User: How can a small helical binder cover a site where greasy side chains lie among acidic groups and exposed loop backbone? The target is a bacterial BFN domain-containing protein, and the binder has 70 residues.

Target: MRQTAIRSRINLSGVPMQEEIIEVKIQKLIGLSPNGAAVFLQCPEKTFVIFIGSYEGEALARALQAEETPRPLTHDLIRSILIGFNLEIRQLVISQIIDGAFCATLILKRCDSESDELDNEVRIDTRPSDAFVLSARLDFPIHVTREVLDNVEDLTNIADSHIQLPDPPDFPGLGTDSSDESAPG

Starting binder: MEGMTRKELKEYYKERVEEILEEFEKTGDYDKAKEELREVYEEAKENGIDDSQFFVVIEAAAEIIEEGAR

A model of the two together, with the target as the first chain:
Amino acid sequence: MRQTAIRSRINLSGVPMQEEIIEVKIQKLIGLSPNGAAVFLQCPEKTFVIFIGSYEGEALARALQAEETPRPLTHDLIRSILIGFNLEIRQLVISQIIDGAFCATLILKRCDSESDELDNEVRIDTRPSDAFVLSARLDFPIHVTREVLDNVEDLTNIADSHIQLPDPPDFPGLGTDSSDESAPG
Amino acid sequence: MEGMTRKELKEYYKERVEEILEEFEKTGDYDKAKEELREVYEEAKENGIDDSQFFVVIEAAAEIIEEGAR
Repeated sequence: MRQTAIRSRINLSGVPMQEEIIEVKIQKLIGLSPNGAAVFLQCPEKTFVIFIGSYEGEALARALQAEETPRPLTHDLIRSILIGFNLEIRQLVISQIIDGAFCATLILKRCDSESDELDNEVRIDTRPSDAFVLSARLDFPIHVTREVLDNVEDLTNIADSHIQLPDPPDFPGLGTDSSDESAPG
Repeated sequence: MEGMTRKELKEYYKERVEEILEEFEKTGDYDKAKEELREVYEEAKENGIDDSQFFVVIEAAAEIIEEGAR
């Protein structure tokens, strides 16, 4: 039976407006291997890591390296859909860790509303890996809640111990596009 | 590691991971670094650490070592 009482509208899962959120930046991405990739996220207090799948890691690596020439079809379509509904992505919030998995919410706002009340926000549950790719392509900030930040291990010393790479003969040998050509984009 | 709080045990093992990485940066000894990481993992489990967010420390270190060995 069709469940007309189930709102198929975009999920309003809650990061309370009053909860502290802290902006983080993707510092680096390493370990592009069949087993996945490590995304290092940094703020002034600490650096921590989120592991993502290998396909998602490849997508993120391509997005980070192609920021001057974004992949036009995928994010152009997403942007066109958002414009059609008068929405813009304001931020990603990584709000909880449940069973070892990070829960993330894209927060969108209606462009045609002058109110800044919570009811004007559209909240979409997402995997962090998908939202990282979108953030790299569409350039919106990533935040974490204080609760998440307090429950991740600080890897600042571990992340920084990798800083002293010498100048290799072929310096841009990082994971450029298409090591396995599995995803056009 | 009798007498240590859980928080103190995590910091102890995290410091050992940092030392393993420092040694790896100096020596390039991949096999030693991986074996020592395995030892830290097993000791942490035996000492009652079952927090999945802590073991991410060891996984991140392993990826750094793998990247450095390429």

Reply: It must bury nonpolar surface without stranding polar groups. The target offers strand residues such as Ile30 and Phe51, loops around Asn35 and Glu153, and a stretch running from Asn157 to Ile163. The binder meets these with its first and third helices. All structures and binding outcomes here are computed, not measured.

User: Is a design with binder lysine 14 to arginine and glutamate 67 to leucine worth pursuing?

Reply: No, it is predicted to bind far worse. In the starting baseline, Lys14 on the first helix hydrogen-bonds to the backbone of target Asp154, and Glu67 on the third grazes target Gly31. The variant has no reliable docking, so the cause is unclear.

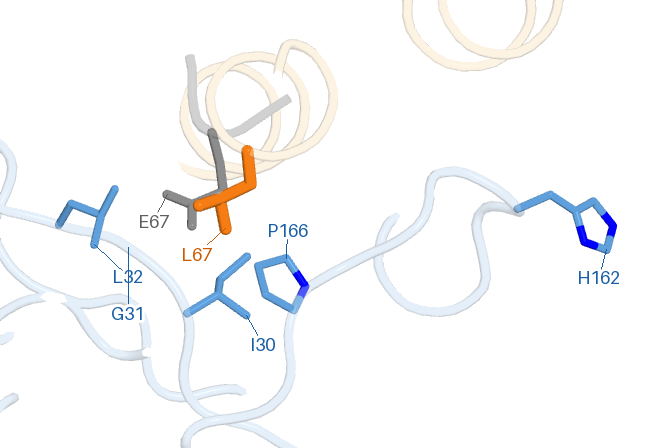
Glutamate 67 to leucine near target Ile30, Gly31 and Leu32, with the old side chain gray, the new one orange and target residues blue. Only one of the repeated predictions is pictured each time, with dashes for its possible hydrogen bonds; the text goes by what most predictions agree on, which may be fewer bonds.

User: Do glutamate 25 to aspartate and alanine 60 to serine reduce affinity?

Reply: Yes, predicted affinity falls. Glu25, on the first helix, rests against target Ser161 and hydrogen-bonds to the His162 backbone, which the shorter aspartate fails to do. Ser60, on the third, puts a hydroxyl beside target Phe40, Val49 and Phe51, probably a poor setting for it. Either could be responsible.

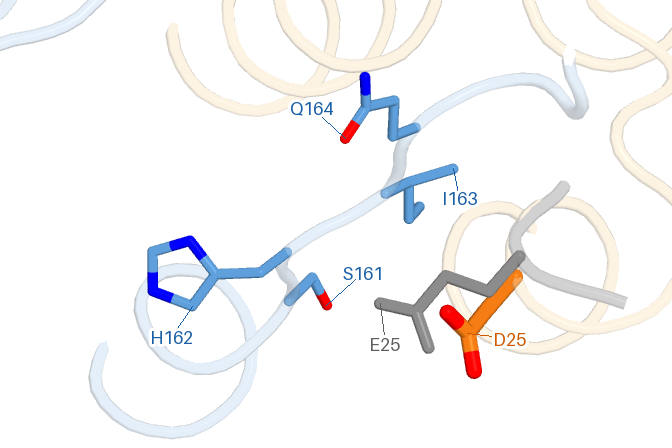
Glutamate 25 to aspartate near target Ser161, His162 and Ile163.

User: Are lysine 14 to isoleucine, glutamate 59 to arginine, glutamate 63 to methionine and glycine 68 to alanine an improvement?

Reply: Yes, a predicted improvement, and this becomes the baseline. Ile14 trades the backbone hydrogen bond for packing against target Glu153. On the third helix, Arg59 keeps contact with target Phe51 and adds a hydrogen bond to the Asn35 backbone. Met63 spreads beyond Phe51 to target Ile30, Gly31, Ala37 and Ala38, a nonpolar patch that plausibly suits it better than glutamate. Ala68 just reaches target Leu165. The credit cannot be divided among them.

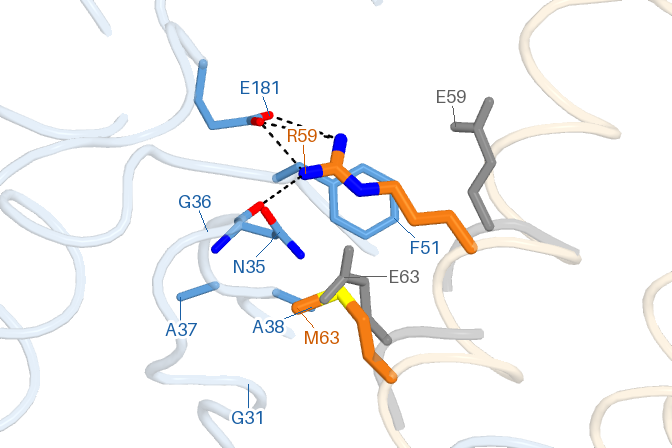
Glutamate 63 to methionine and glutamate 59 to arginine, with target Asn35, Ala37, Ala38 and Phe51.

User: Give me a call on glutamate 25 to alanine with glutamate 67 to alanine: keep, cut or indifferent?

Reply: Keep both in the baseline; modelled binding improves. Glu25 now only leans on target His162, whereas Ala25 also contacts Ile163. Ala67 gives up a hydrogen bond to the target's Gly31 backbone and lightly touches Ile30 and Leu165. Removing acids beside nonpolar residues may outweigh the lost bond.

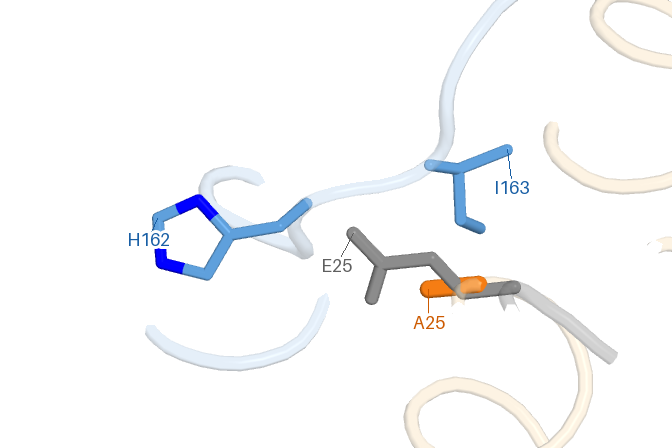
Glutamate 25 to alanine beside target His162 and Ile163.

User: Is arginine 59 to tryptophan with alanine 69 to valine worth pursuing?

Reply: No, predicted binding is much worse. Trp59 still lies against target Phe51, but the Asn35 hydrogen bond disappears and the binder shifts. Position 69 has no lasting target contact either way, making the bulky ring the likelier cause.

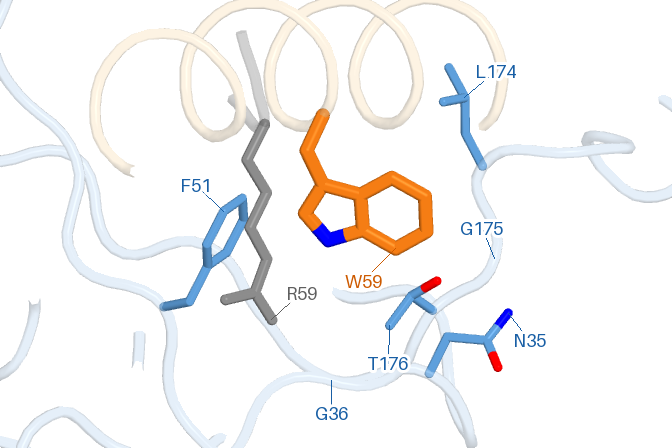
Arginine 59 to tryptophan near target Asn35, Gly36 and Phe51.

User: Does glutamate 18 to phenylalanine with arginine 59 to tryptophan reduce affinity?

Reply: Yes, sharply in the prediction, with no dependable binding arrangement. Glu18, on the first helix, hydrogen-bonds to target Asn157 and rests on Ile158. Phenylalanine cannot make that bond, but Trp59 is already suspect, so its own cost is unknown.

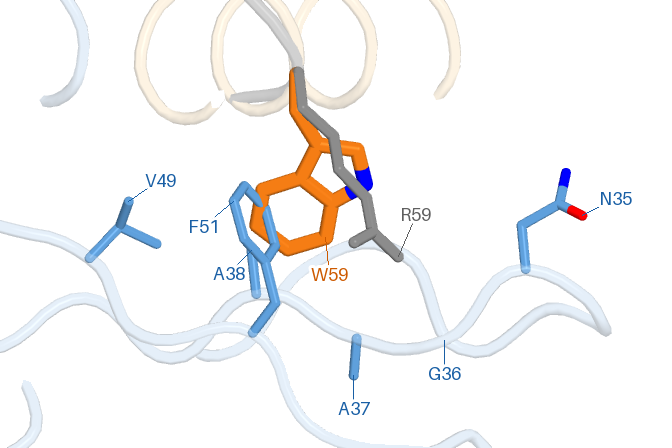
Arginine 59 to tryptophan, overlaid on the baseline pose near target Asn35 and Phe51.

User: Is arginine 59 to tyrosine alone an improvement?

Reply: No, a predicted regression. Tyrosine preserves both the target Asn35 hydrogen bond and the Phe51 contact, while binder Met63 slips from target Gly31 toward Leu32. The bond is evidently not enough; arginine's flexibility or its positive charge on an acidic target may also matter.

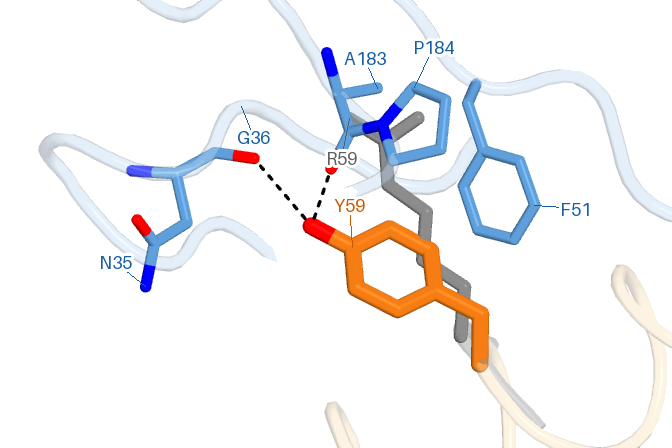
Arginine 59 to tyrosine near target Asn35, Gly36 and Phe51.

User: What is the call on alanine 25 to valine with arginine 59 to histidine?

Reply: Cut; computed binding worsens greatly. Val25 retains target Ile163 but loses His162. The shorter His59 retains target Phe51 but misses the Asn35 backbone. Both losses may contribute.

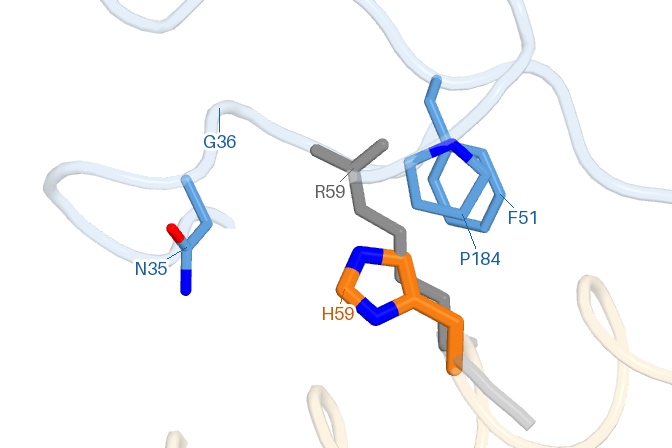
Arginine 59 to histidine near target Asn35, Gly36 and Phe51.

User: Is a design with leucine 21 to isoleucine, serine 52 to histidine, isoleucine 64 to asparagine and alanine 68 to glutamine worth pursuing?

Reply: No, it is expected to bind far worse, and its placement is uncertain. Baseline Leu21 and Ile64, from the two helices, both press on target Ile158 and Ile163, while Ser52 and Ala68 are peripheral. A polar asparagine in that greasy cluster is a plausible culprit, though untested alone.

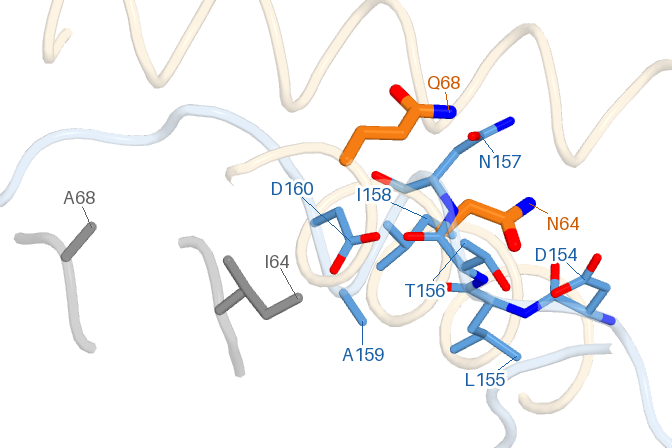
Isoleucine 64 to asparagine and alanine 68 to glutamine, overlaid on the baseline pose near target Leu155, Asn157 and Ile158.

User: Does isoleucine 14 to leucine reduce affinity?

Reply: Yes, the prediction is weaker binding. Both isomers sit against target Glu153, and binder Met63 and Glu66 even gain contact with target Leu32. The contacts do not explain the drop; the branching position may matter.

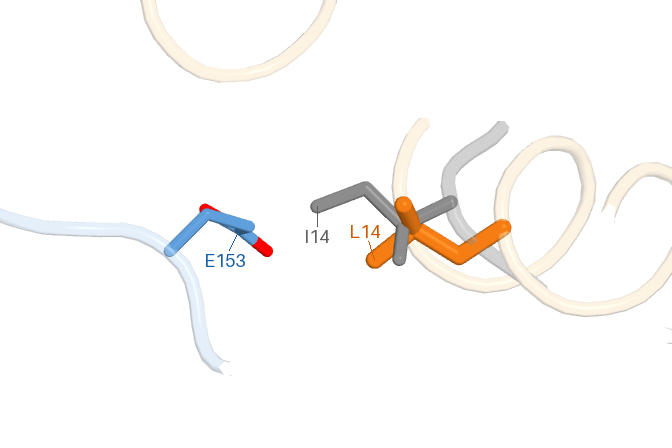
Isoleucine 14 to leucine beside target Glu153.

User: Are leucine 21 to isoleucine, phenylalanine 24 to arginine, alanine 69 to phenylalanine and arginine 70 to histidine an improvement?

Reply: No, modelled binding declines. Ile21 keeps target Ile158 and Ile163, but Arg24 abandons the Ile163 contact that Phe24 makes from the first helix. Binder Glu18 also loses its bond to target Asn157. Positions 69 and 70 contribute little contact before or after, so the first helix is the likelier source.

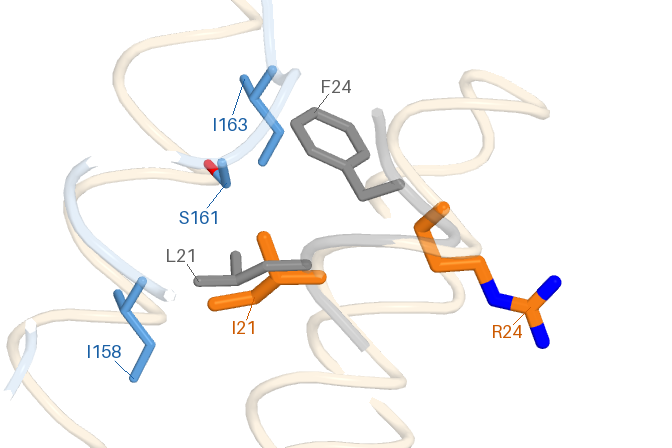
Leucine 21 to isoleucine and phenylalanine 24 to arginine near target Ile158, Ser161 and Ile163.

User: Keep or cut glutamate 18 to lysine, arginine 59 to methionine, isoleucine 64 to arginine and arginine 70 to histidine?

Reply: Cut; predicted binding is far poorer, with no trustworthy pose. The mutations replace the partners of target Asn157 and Asn35 and put a charge where Ile64 meets target Ile158 and Ile163. Any of these could hurt.

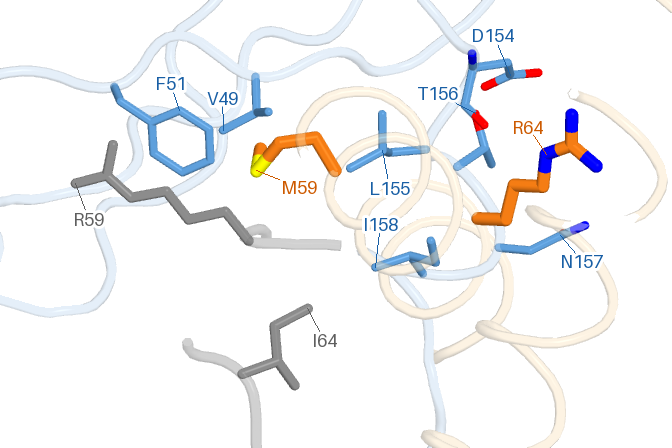
Arginine 59 to methionine and isoleucine 64 to arginine, overlaid on the baseline pose near target Phe51, Leu155 and Ile158.

User: Is arginine 59 to isoleucine worth pursuing?

Reply: No, it is predicted to bind worse. Isoleucine touches target Phe51, but its side chain cannot hydrogen-bond to Asn35. Nonpolar contact alone seems insufficient here.

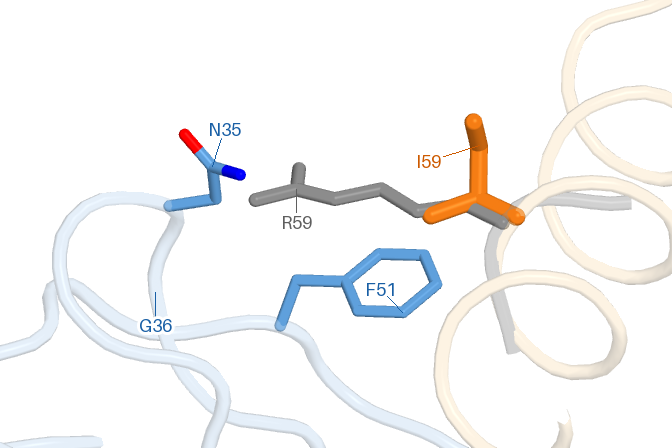
Arginine 59 to isoleucine near target Asn35, Gly36 and Phe51.

User: Do glutamate 18 to leucine, leucine 21 to histidine, serine 52 to tyrosine and valine 57 to leucine reduce affinity?

Reply: Yes, computed affinity drops steeply, and no convincing complex forms. Leu18 cannot hydrogen-bond to target Asn157, and His21 brings polarity to the Ile158 and Ile163 patch. The other mutations add bulk on the third helix, near target Gly100 and Glu153. Their effects cannot be separated.

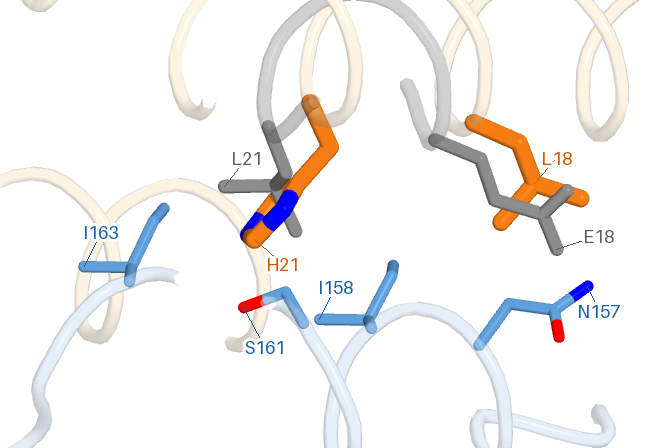
Leucine 21 to histidine and glutamate 18 to leucine, with target Asn157, Ile158 and Ile163.

User: Is valine 56 to alanine an improvement?

Reply: Yes, predicted binding improves, and it joins the baseline. Both residues contact target Phe51 from the third helix, so the contacts give no clear reason. Alanine may let the helix sit closer, and it generally favors helical structure more than valine does.

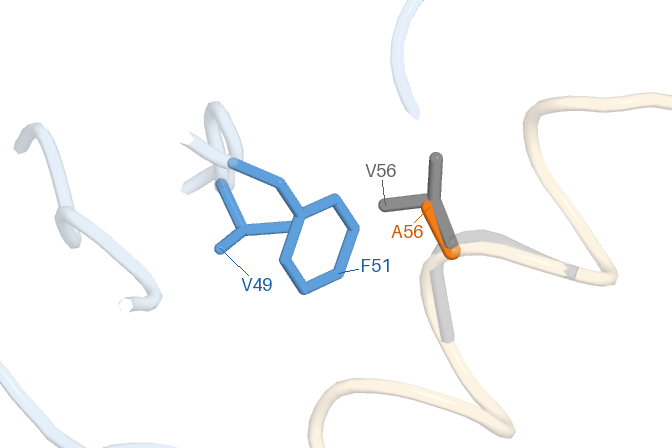
Valine 56 to alanine beside target Val49 and Phe51.

User: What is the call on glutamate 11 to alanine with arginine 70 to glutamine?

Reply: Indifferent; predicted binding is about level, so the baseline stays. Position 11, on the first helix, makes no sustained target contact. The terminal residue merely goes from brushing target Glu181 to brushing Pro166.

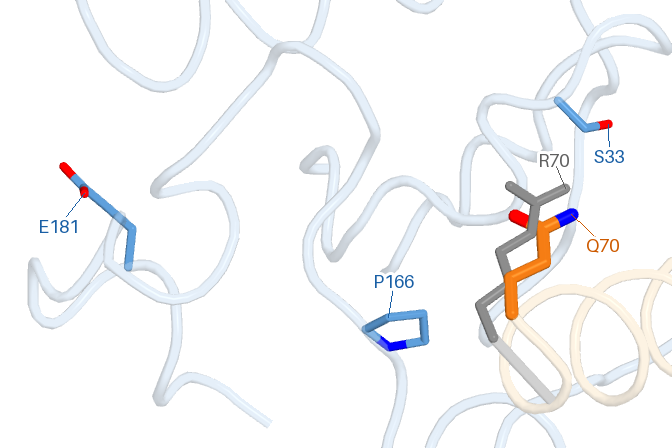
Arginine 70 to glutamine near target Ser33, Pro166 and Glu181.

User: Is threonine 5 to serine with phenylalanine 54 to methionine worth pursuing?

Reply: Not for binding; the prediction is essentially unchanged, and neither is retained. Loop position 5 stays off the interface. Met54, on the third helix, loses only a faint contact with target Glu153, which binder Gln53 now packs against.

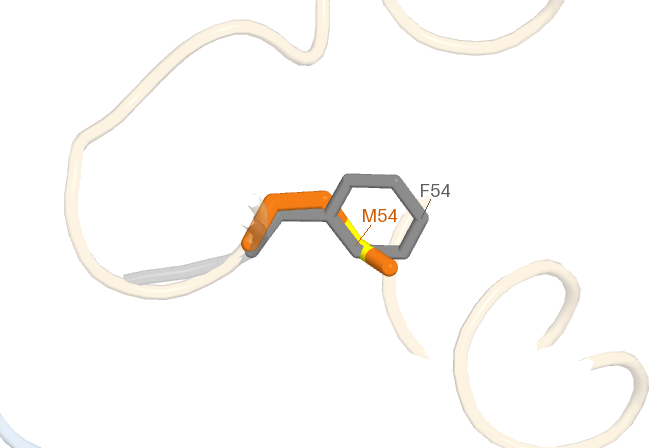
Phenylalanine 54 to methionine, with no target residue close enough to draw.

User: Which design is best overall?

Reply: The one carrying Ile14, Ala25, Ala56, Arg59, Met63, Ala67 and Ala68. It is predicted to bind far better than the start, with a confidently modelled interface.

Final binder: MEGMTRKELKEYYIERVEEILEEFAKTGDYDKAKEELREVYEEAKENGIDDSQFFAVIRAAAMIIEAAAR

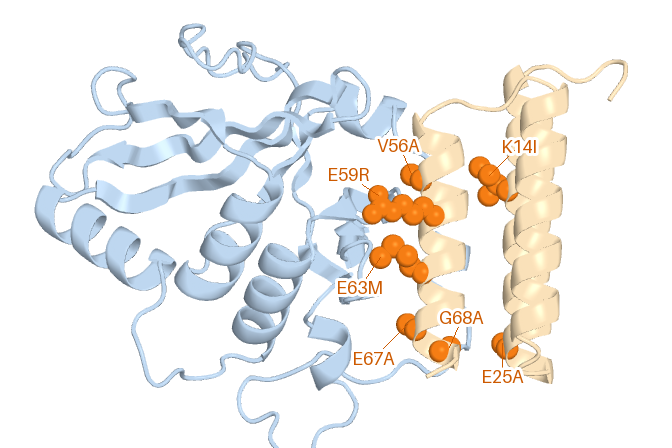
The final complex, with the target pale blue, the binder pale orange and mutated side chains as orange spheres.

User: So what does this target want from a binder?

Reply: The predictions favor nonpolar packing edged by well-placed polar groups. Binder Leu21, Phe24 and Ile64 cover the target's Ile158 and Ile163 patch. Small Ala56 and Ala60, with flexible Met63, cover the strand surface around target Phe40 and Phe51. Binder Ile14 and Val57 lie against target Glu153, which also forms a salt bridge with binder Lys10. At the edges, binder Glu18 bonds to target Asn157, and Arg59 reaches across target Phe51 to the Asn35 backbone.

Single mutations give the firmest preferences: isoleucine over leucine at 14, alanine over valine at 56, and arginine over tyrosine or isoleucine at 59. Combined mutations suggest, less firmly, alanine rather than glutamate at 25 and 67. They also argue against rings at 59, losing glutamate at 18, and polar or charged side chains at 21, 24, 60 and 64.